# Design review: a minibinder for a Bacillaceae DUF1934 protein

The target is a DUF1934 domain-containing protein from Bacillaceae.

Target sequence: MKTSGTPVKITLDIHINRDGHHEDFEFIVFGHYYKRNATSYYIYDEVWENGKTHTIVKYIDGKVPEIQILRTGTLNMRLFFKENEVMKGSYKTHIGTFKVETSTKDLEYDWDEQMKQGKMNINYHFFIEQIEVGTYQLQFTFKEEKGL

Starting binder: DKFRERLREVFRKFIAAPRLPYMTVESDGGRFRIRFKNRSGDIKTIDIEAENDEEAELVEEFLEELKDLFRYPAQ

Modelled complex:
């Protein structure tokens, strides 16, 4: 059950290269983890001055693993990742829905069930309407939040 | 509608330019002038005319979404 998931601390480090300039961001959120069949889910909210974004991160295990990052609320974006593949997604705005693409170069995921810790790493090129916006490295660290 | 399509065209021109860390907006009587400055100093200027309050509100929402785009996935 999603509501009975494990409380987790999620640290996300983001490294972005746009037009030769690098930007780094880090944020920490608290959410929930659960696994159903071959799919692992991390669910968290981000609260900003002008609203709230609900995020679901899925890792779908299989012959070719897939990661999905699904955001709704203040930011509405659906991104899909498979190593060495270009995948289509969407970016919904007040002026319309734009096609986005992710060209994933590296995709790693590990969850240690005994230690209740995990890591996820995604390196990709990000495109909006077939125009390259930049290269992104997302580094998640997940840790069971005891006492919740 | 035609105004939303105009804004979508502006969006495509914006993302096709060199990545721009800075945006300034000037407004006067429903006219919006959007200036983008990249790290090499280039400037791109886009003019948008809103004929009523509904269109002006849409421009403001659009500009907020542009600012958020370059902070993905963080807000």
């Amino acid at each position: 059950m999603k509501t009975s998931g494990t409380p987790v601390k999620i640290t996300l480090d983001i490294h972005i290269n746009r037009d030769g300039h690098h930007e780094d961001f880090e944020f920490i959120v608290f959410g929930h983890y659960y696994k159903r069949n071959a799919t692992s889910y991390y669910i968290y909210d981000e609260v900003w001055e002008n609203g709230k974004t609900h995020t679901i991160v899925k890792y779908i295990d299989g012959k070719v693993p897939e990661i999905q990052i699904l955001r709704t609320g203040t930011l509405n974006m659906r991104l899909f990742f498979k190593e060495n593949e270009v995948m289509k997604g969407s970016y919904k705005t007040h002026i319309g829905t734009f096609k986005v693409e992710t060209s994933t170069k590296d995709l790693e995921y590990d969850w240690d069930e005994q230690m209740k810790q995990g890591k996820m790493n995604i390196n990709y090129h990000f495109f909006i309407e077939q125009i390259e916006v930049g290269t992104y490295q997302l580094q998640f660290t997940f840790k069971e939040e005891k006492g919740l | 509608d035609k105004f939303r399509e105009r804004l979508r065209e502006v969006f495509r021109k914006f993302i096709a330019a060199p990545r721009l860390p800075y945006m300034t907006v000037e407004s006067d009587g429903g006219r919006f002038r959007i200036r983008f400055k990249n790290r090499s100093g280039d400037i791109k200027t886009i003019d948008i005319e809103a004929e009523n309050d509904e269109e002006a509100e849409l421009v403001e929402e659009f500009l907020e979404e542009l600012k958020d785009l370059f902070r993905y996935p963080a807000q």

All structures and binding effects described here are computed predictions, not experimental measurements.

## The contact at target His94 and Ile95

Alanine in place of the binder's Glu65 gives a poorer predicted binder. From helix 2, the glutamate rests against target Thr93 and His94 and hydrogen-bonds to the histidine's side chain and backbone. Alanine's methyl group cannot make those bonds, and the mutant cannot be placed reliably.

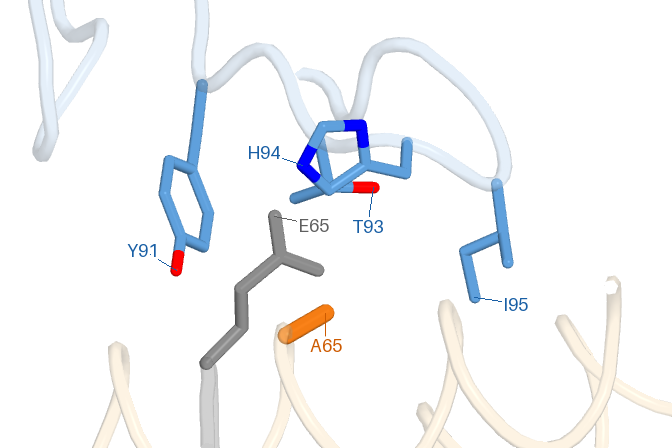
Alanine (orange) in place of Glu65 (gray), with target Tyr91, Thr93, His94 and Ile95 in blue. Dashes in these pictures mark polar contacts in a single prediction; the text counts only contacts that most of the models share.

With tyrosine in place of Leu7 and valine in place of Ala74, the design ranks far worse. Leu7, in helix 1, lies against target Ile95, while Ala74, in the tail, grazes target Phe27 and Trp48. Crowding is plausible, but the mutant's position is uncertain and neither mutation can be singled out.

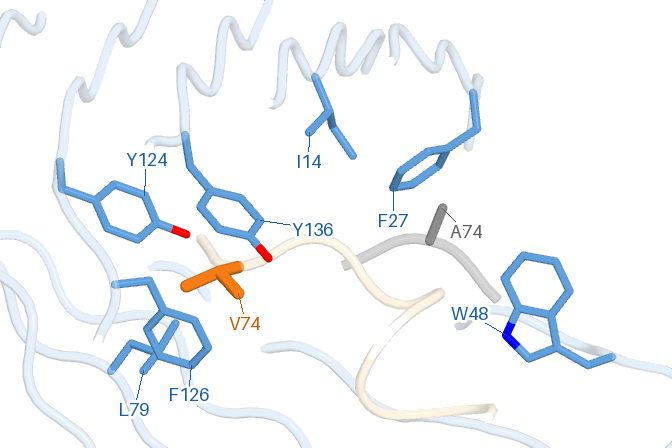
Valine in place of Ala74, overlaid on the earlier pose near target Phe27 and Trp48.

Leucine in place of Glu65, with glycine in place of Ala74, leaves the ranking about level. Leu65 gives up the hydrogen bonds but touches target Tyr91, Thr93, His94 and Ile95, and Gly74 brushes target Met77. Nonpolar contact may compensate for the lost bonds in a way alanine cannot. The starting design stays.

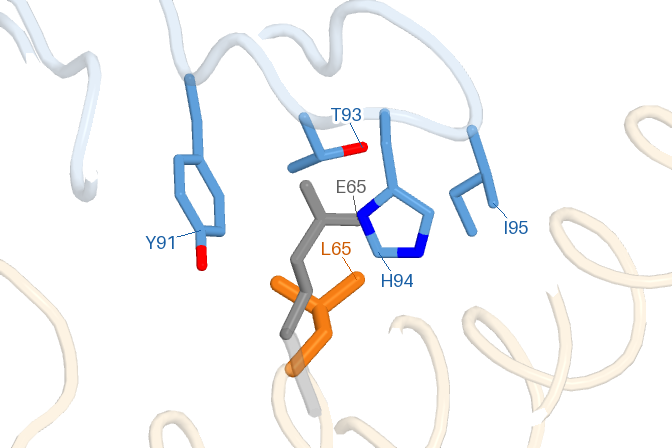
Leucine in place of Glu65, beside target Tyr91, Thr93, His94 and Ile95.

## Helix 1, the loops and the end of helix 2

Lysine in place of Arg12, in helix 1, hardly changes the modelled interaction and is not kept. A salt bridge to target Glu129 gives way to packing against Glu129 and Ile131, suggesting that the bridge is replaceable.

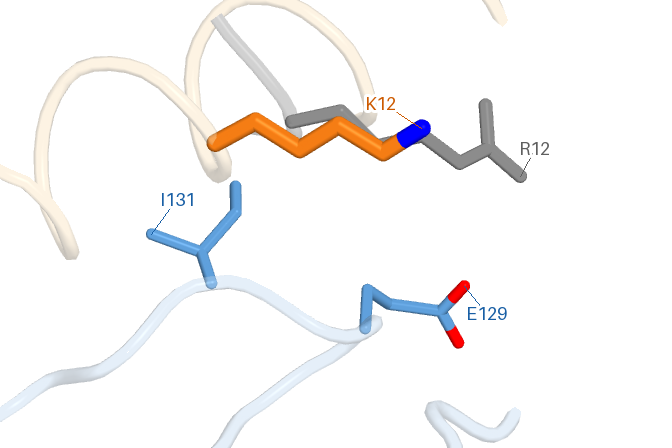
Lysine in place of Arg12, near target Glu129 and Ile131.

With glutamine in place of Pro73, the modelled interface improves, making this the best design so far. The tail proline touches target Ile14, whereas glutamine finds no steady partner. Elsewhere, binder Arg39 gains a salt bridge to target Asp19. The local contacts do not explain the gain, though a freer backbone might.

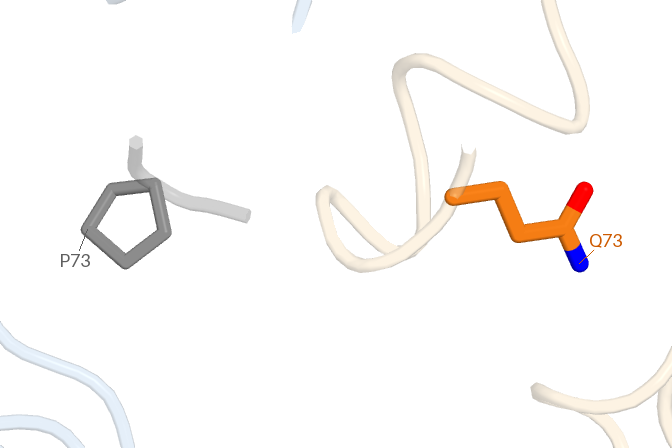
Glutamine in place of Pro73, with the old binder overlaid on the new pose.

A mutant with tyrosine in place of Arg19 and isoleucine in place of Leu69 ranks worse. Loop position 19 still touches target His21. In helix 2, Ile69 keeps target Tyr91 and Ile128 and adds Met77, but binder Asp68 loses its hydrogen bond to target Asn50. Isoleucine's branching near the backbone may suit the helix poorly, although either mutation could be responsible.

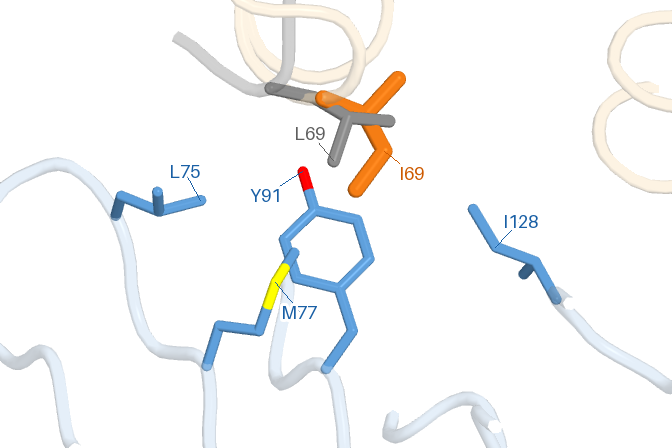
Isoleucine in place of Leu69, among target Met77, Tyr91 and Ile128.

Phenylalanine in place of Leu69 and tyrosine in place of binder Arg71 together weaken the modelled interaction. Phe69 retains target Tyr91 and Ile128, but the backbone hydrogen bond from binder Glu65 to Tyr91 disappears. Position 71 trades its contact with target Trp48 for a glancing one with Phe25. Either loss could matter.

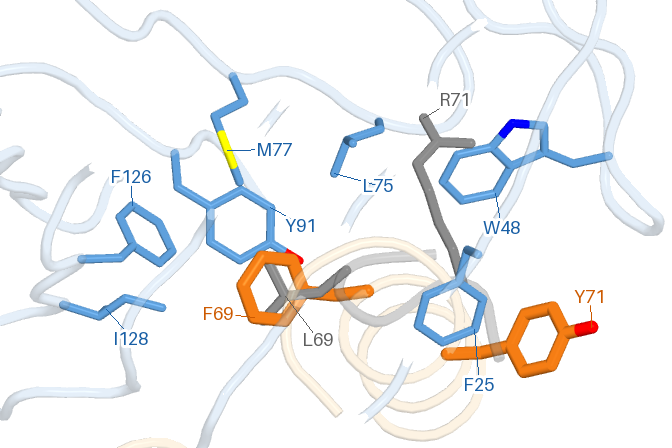
Phenylalanine in place of Leu69 and tyrosine in place of Arg71, with target Phe25, Trp48, Tyr91 and Ile128.

Leucine in place of Ala16 makes the design less likely to bind, by the model. This helix 1 position goes from skimming target Ile131 to lying firmly against it, so the contacts offer no clear reason for the decline.

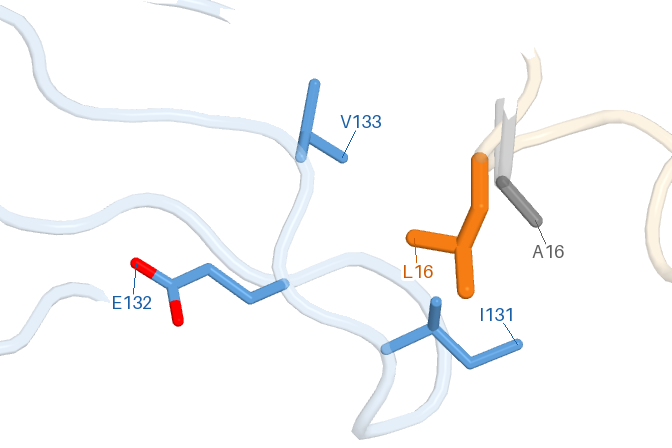
Leucine in place of Ala16, beside target Ile131, Glu132 and Val133.

Glutamate in place of Ala17, with tyrosine in place of Ala74, yields a better predicted binder, and both join Gln73 in the best design so far. Loop position 17 keeps its backbone hydrogen bond to target Arg18. Where Ala74 has no stable partner, tyrosine reaches target Arg18, Phe126, Ile128 and Val133, and binder Gln73 gains a backbone hydrogen bond to target Tyr136. Covering this largely nonpolar strand surface may help, though the two mutations' effects are not separated.

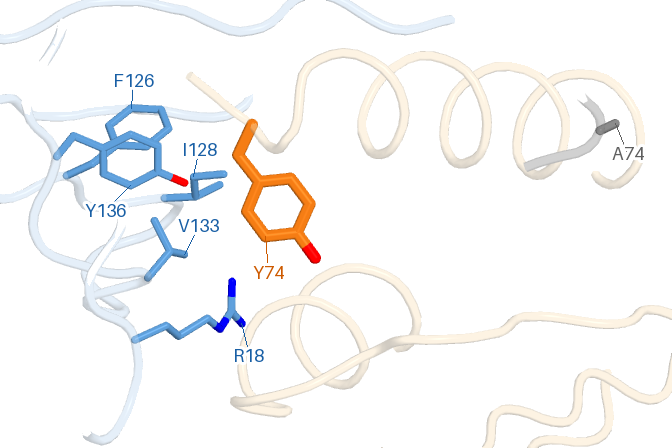
Tyrosine in place of Ala74 near target Arg18, Phe126, Ile128 and Val133, with the old binder overlaid on the new pose.

## Helix 2 against target His94

With arginine in place of Glu65, the modelled interface deteriorates sharply. Arginine only skims target Asn50, Thr74, Tyr91 and His94, and the hydrogen bonds to His94 vanish. Binder Leu58 also comes away from target His94 and Ile95. A long, positive side chain apparently supplies neither glutamate's bonds nor leucine's packing.

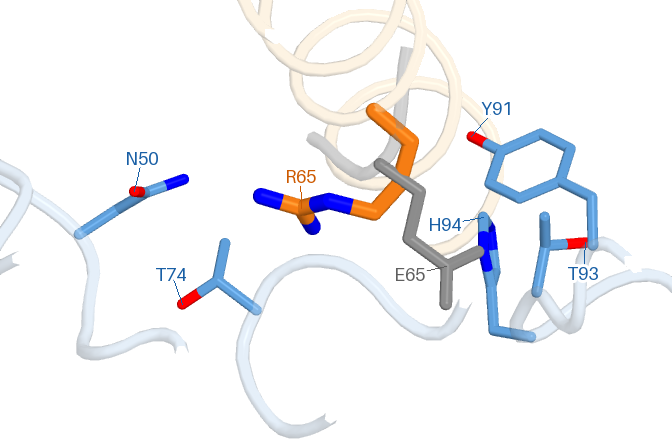
Arginine in place of Glu65, near target Asn50, Thr74, Tyr91 and His94.

Histidine in place of Glu61 ranks about the same and is not carried forward. Both side chains lean on target His94, so the negative charge seems dispensable. Some tail contacts also lapse, without evident cost.

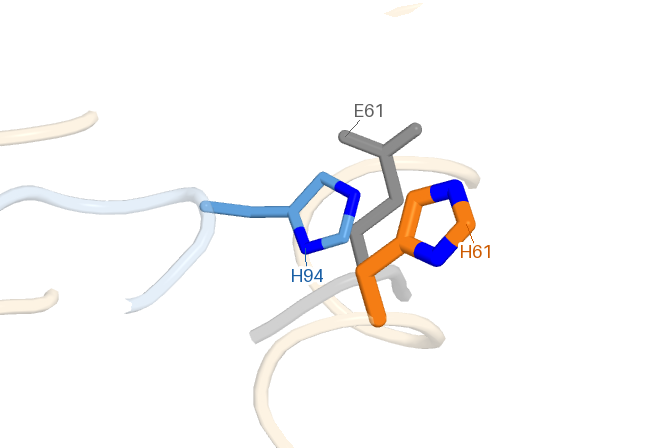
Histidine in place of Glu61, beside target His94.

## The target strands around Trp48 and Tyr91

Lysine in place of Ala16, with isoleucine in place of Tyr72, produces a poorer predicted binder. Position 16 still meets target Ile131. Tyr72, at the end of helix 2, hydrogen-bonds to target Glu46, Trp48 and Thr53 and lies against target Arg71 and Leu75. Isoleucine instead meets target Ile14, Ile16 and Phe25, and vacating the ring's site may contribute to the loss.

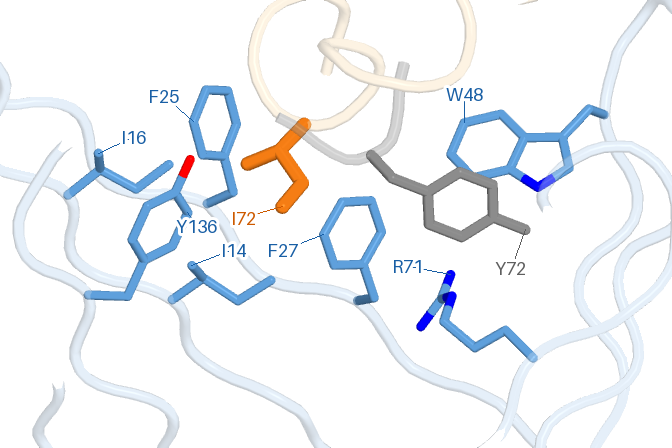
Isoleucine in place of Tyr72, with target Ile14, Ile16, Phe25 and Trp48.

Given tyrosine in place of both Pro18 and Leu69, the modelled interaction gets much weaker. Loop position 18 loses its backbone hydrogen bond to target Arg18 and its contact with Asp19. Tyr69 adds target Met77 and Ile128 to Tyr91, but binder Tyr72 loses its bonds to target Glu46 and Thr53. The loosened loop and the bulkier helix residue may both contribute.

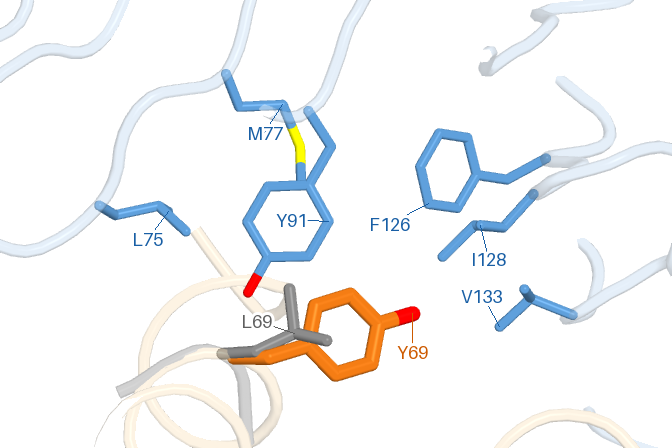
Tyrosine in place of Leu69, among target Met77, Tyr91 and Ile128.

The mutant carrying valine in place of Arg39 and arginine in place of Tyr72 ranks far worse. Loop position 39 shifts from grazing target Glu23 to touching His21. Arg72 forms a salt bridge with target Glu46 and hydrogen bonds with target Thr53 and Thr74, yet binder Asp68, Arg71 and Gln73 each lose a contact. The new polar bonds may come at their neighbours' expense.

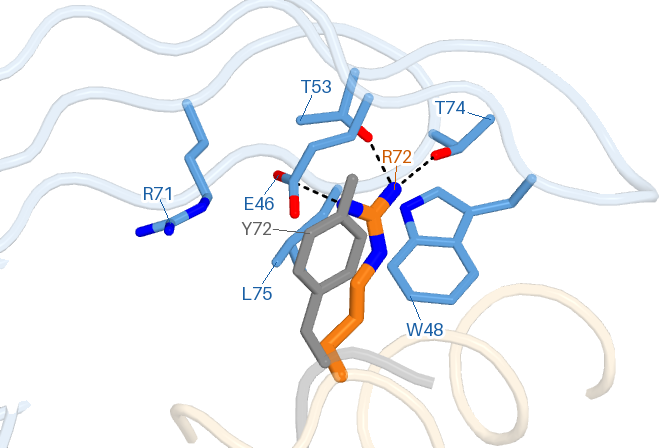
Arginine in place of Tyr72, near target Glu46, Trp48, Thr53 and Thr74.

Isoleucine in place of Phe11 and asparagine in place of Ile15 make binding far less likely, by the model. The original helix 1 pair covers target Tyr91, Phe98, Ile128 and Ile131, and the mutant has no dependable placement. Removing a ring and adding a polar group probably undermines this hydrophobic patch.

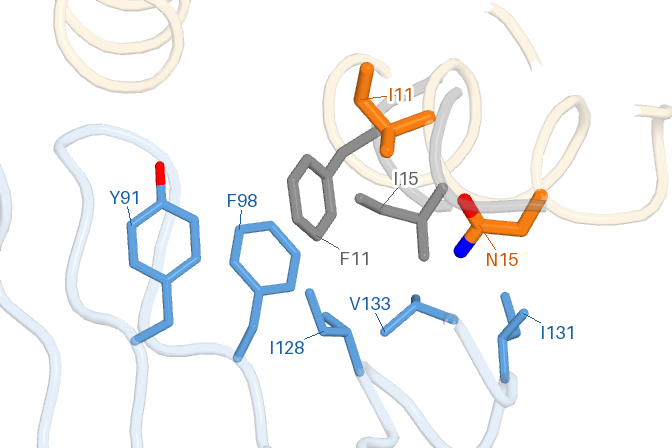
Isoleucine in place of Phe11 and asparagine in place of Ile15, overlaid on the earlier pose by target Tyr91, Phe98, Ile128 and Ile131.

With aspartate in place of Glu65 and phenylalanine in place of Tyr72, the modelled interaction gets stronger, and both enter the best design so far. The shorter acid keeps the hydrogen bonds to target His94, while its backbone bonds to target Tyr91. Phe72 gives up tyrosine's hydrogen bonds but stays against target Trp48, Thr53, Arg71 and Leu75. The ring thus seems more important than the hydroxyl, though neither mutation can take sole credit.

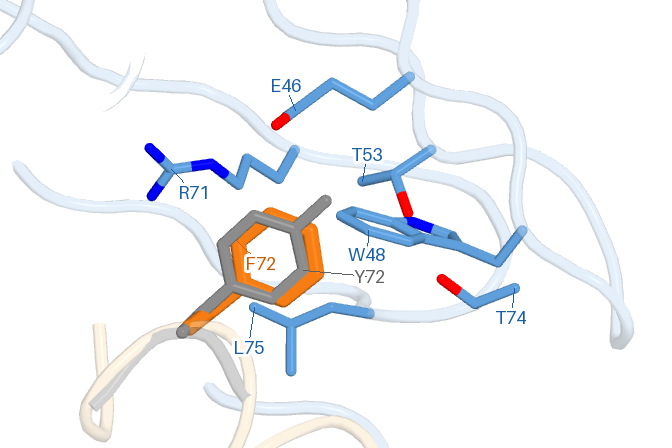
Phenylalanine in place of Tyr72, among target Trp48, Thr53, Arg71 and Leu75.

Tyrosine in place of binder Arg71, now on its own, ranks worse. Arginine lies along target Trp48 and hydrogen-bonds to target Asn50, whereas tyrosine makes no lasting contact. A flexible chain with a polar tip seems better able to serve both partners.

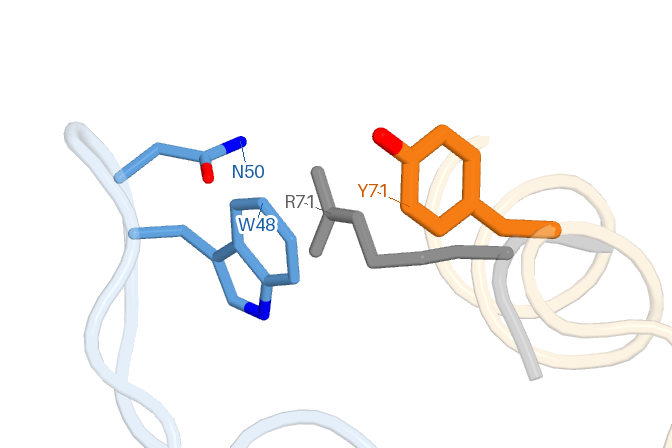
Tyrosine in place of binder Arg71, near target Trp48 and Asn50.

With phenylalanine in place of Leu69 as the only mutation, the modelled interface deteriorates. The ring keeps target Tyr91 and adds Ile128, but binder position 65 again loses its backbone bond to Tyr91, and binder Ala16 parts from target Ile131. Leucine's shape appears to fit with less disturbance.

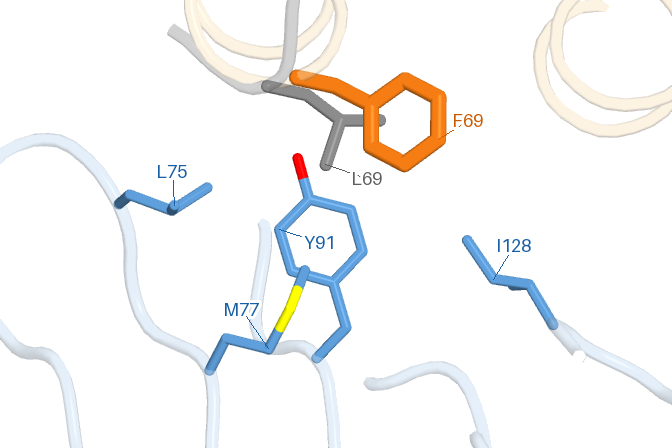
Phenylalanine in place of Leu69, with target Leu75, Met77, Tyr91 and Ile128.

## The whole interface

The best design overall carries Glu17, Asp65, Phe72, Gln73 and Tyr74. It ranks far better than the start, and its interface is predicted with confidence.

Final binder: DKFRERLREVFRKFIAEPRLPYMTVESDGGRFRIRFKNRSGDIKTIDIEAENDEEAELVEEFLEDLKDLFRFQYQ

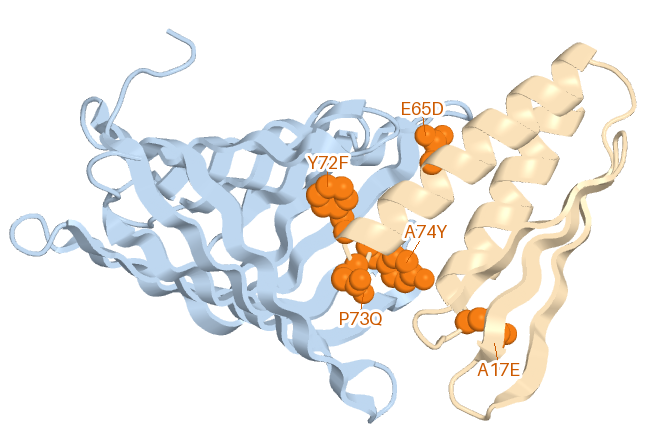
The final complex, with the target pale blue, the binder pale orange and the mutated side chains as orange spheres.

The predictions favor hydrophobic Phe11 and Ile15 over target Tyr91, Phe98, Ile128 and Ile131, with binder Leu7, Leu58 and Phe62 around target Ile95. In helix 2, they favor an acid at 65 for target His94 (though leucine appears tolerated), leucine at 69 for target Tyr91, arginine at 71 for target Trp48 and Asn50, and an aromatic ring at 72 beside Trp48. The tail does best with glutamine at 73 and tyrosine at 74, although the evidence at 72 and 74 comes from paired mutations.

By the model, the single changes to avoid are alanine or arginine at 65, leucine at 16, phenylalanine at 69 and tyrosine at 71. Paired mutants also caution against tyrosine at 7, isoleucine or tyrosine at 69, and removing the ring at 11 or 72. Extra contacts at one position often bring no predicted gain when neighbouring residues lose theirs.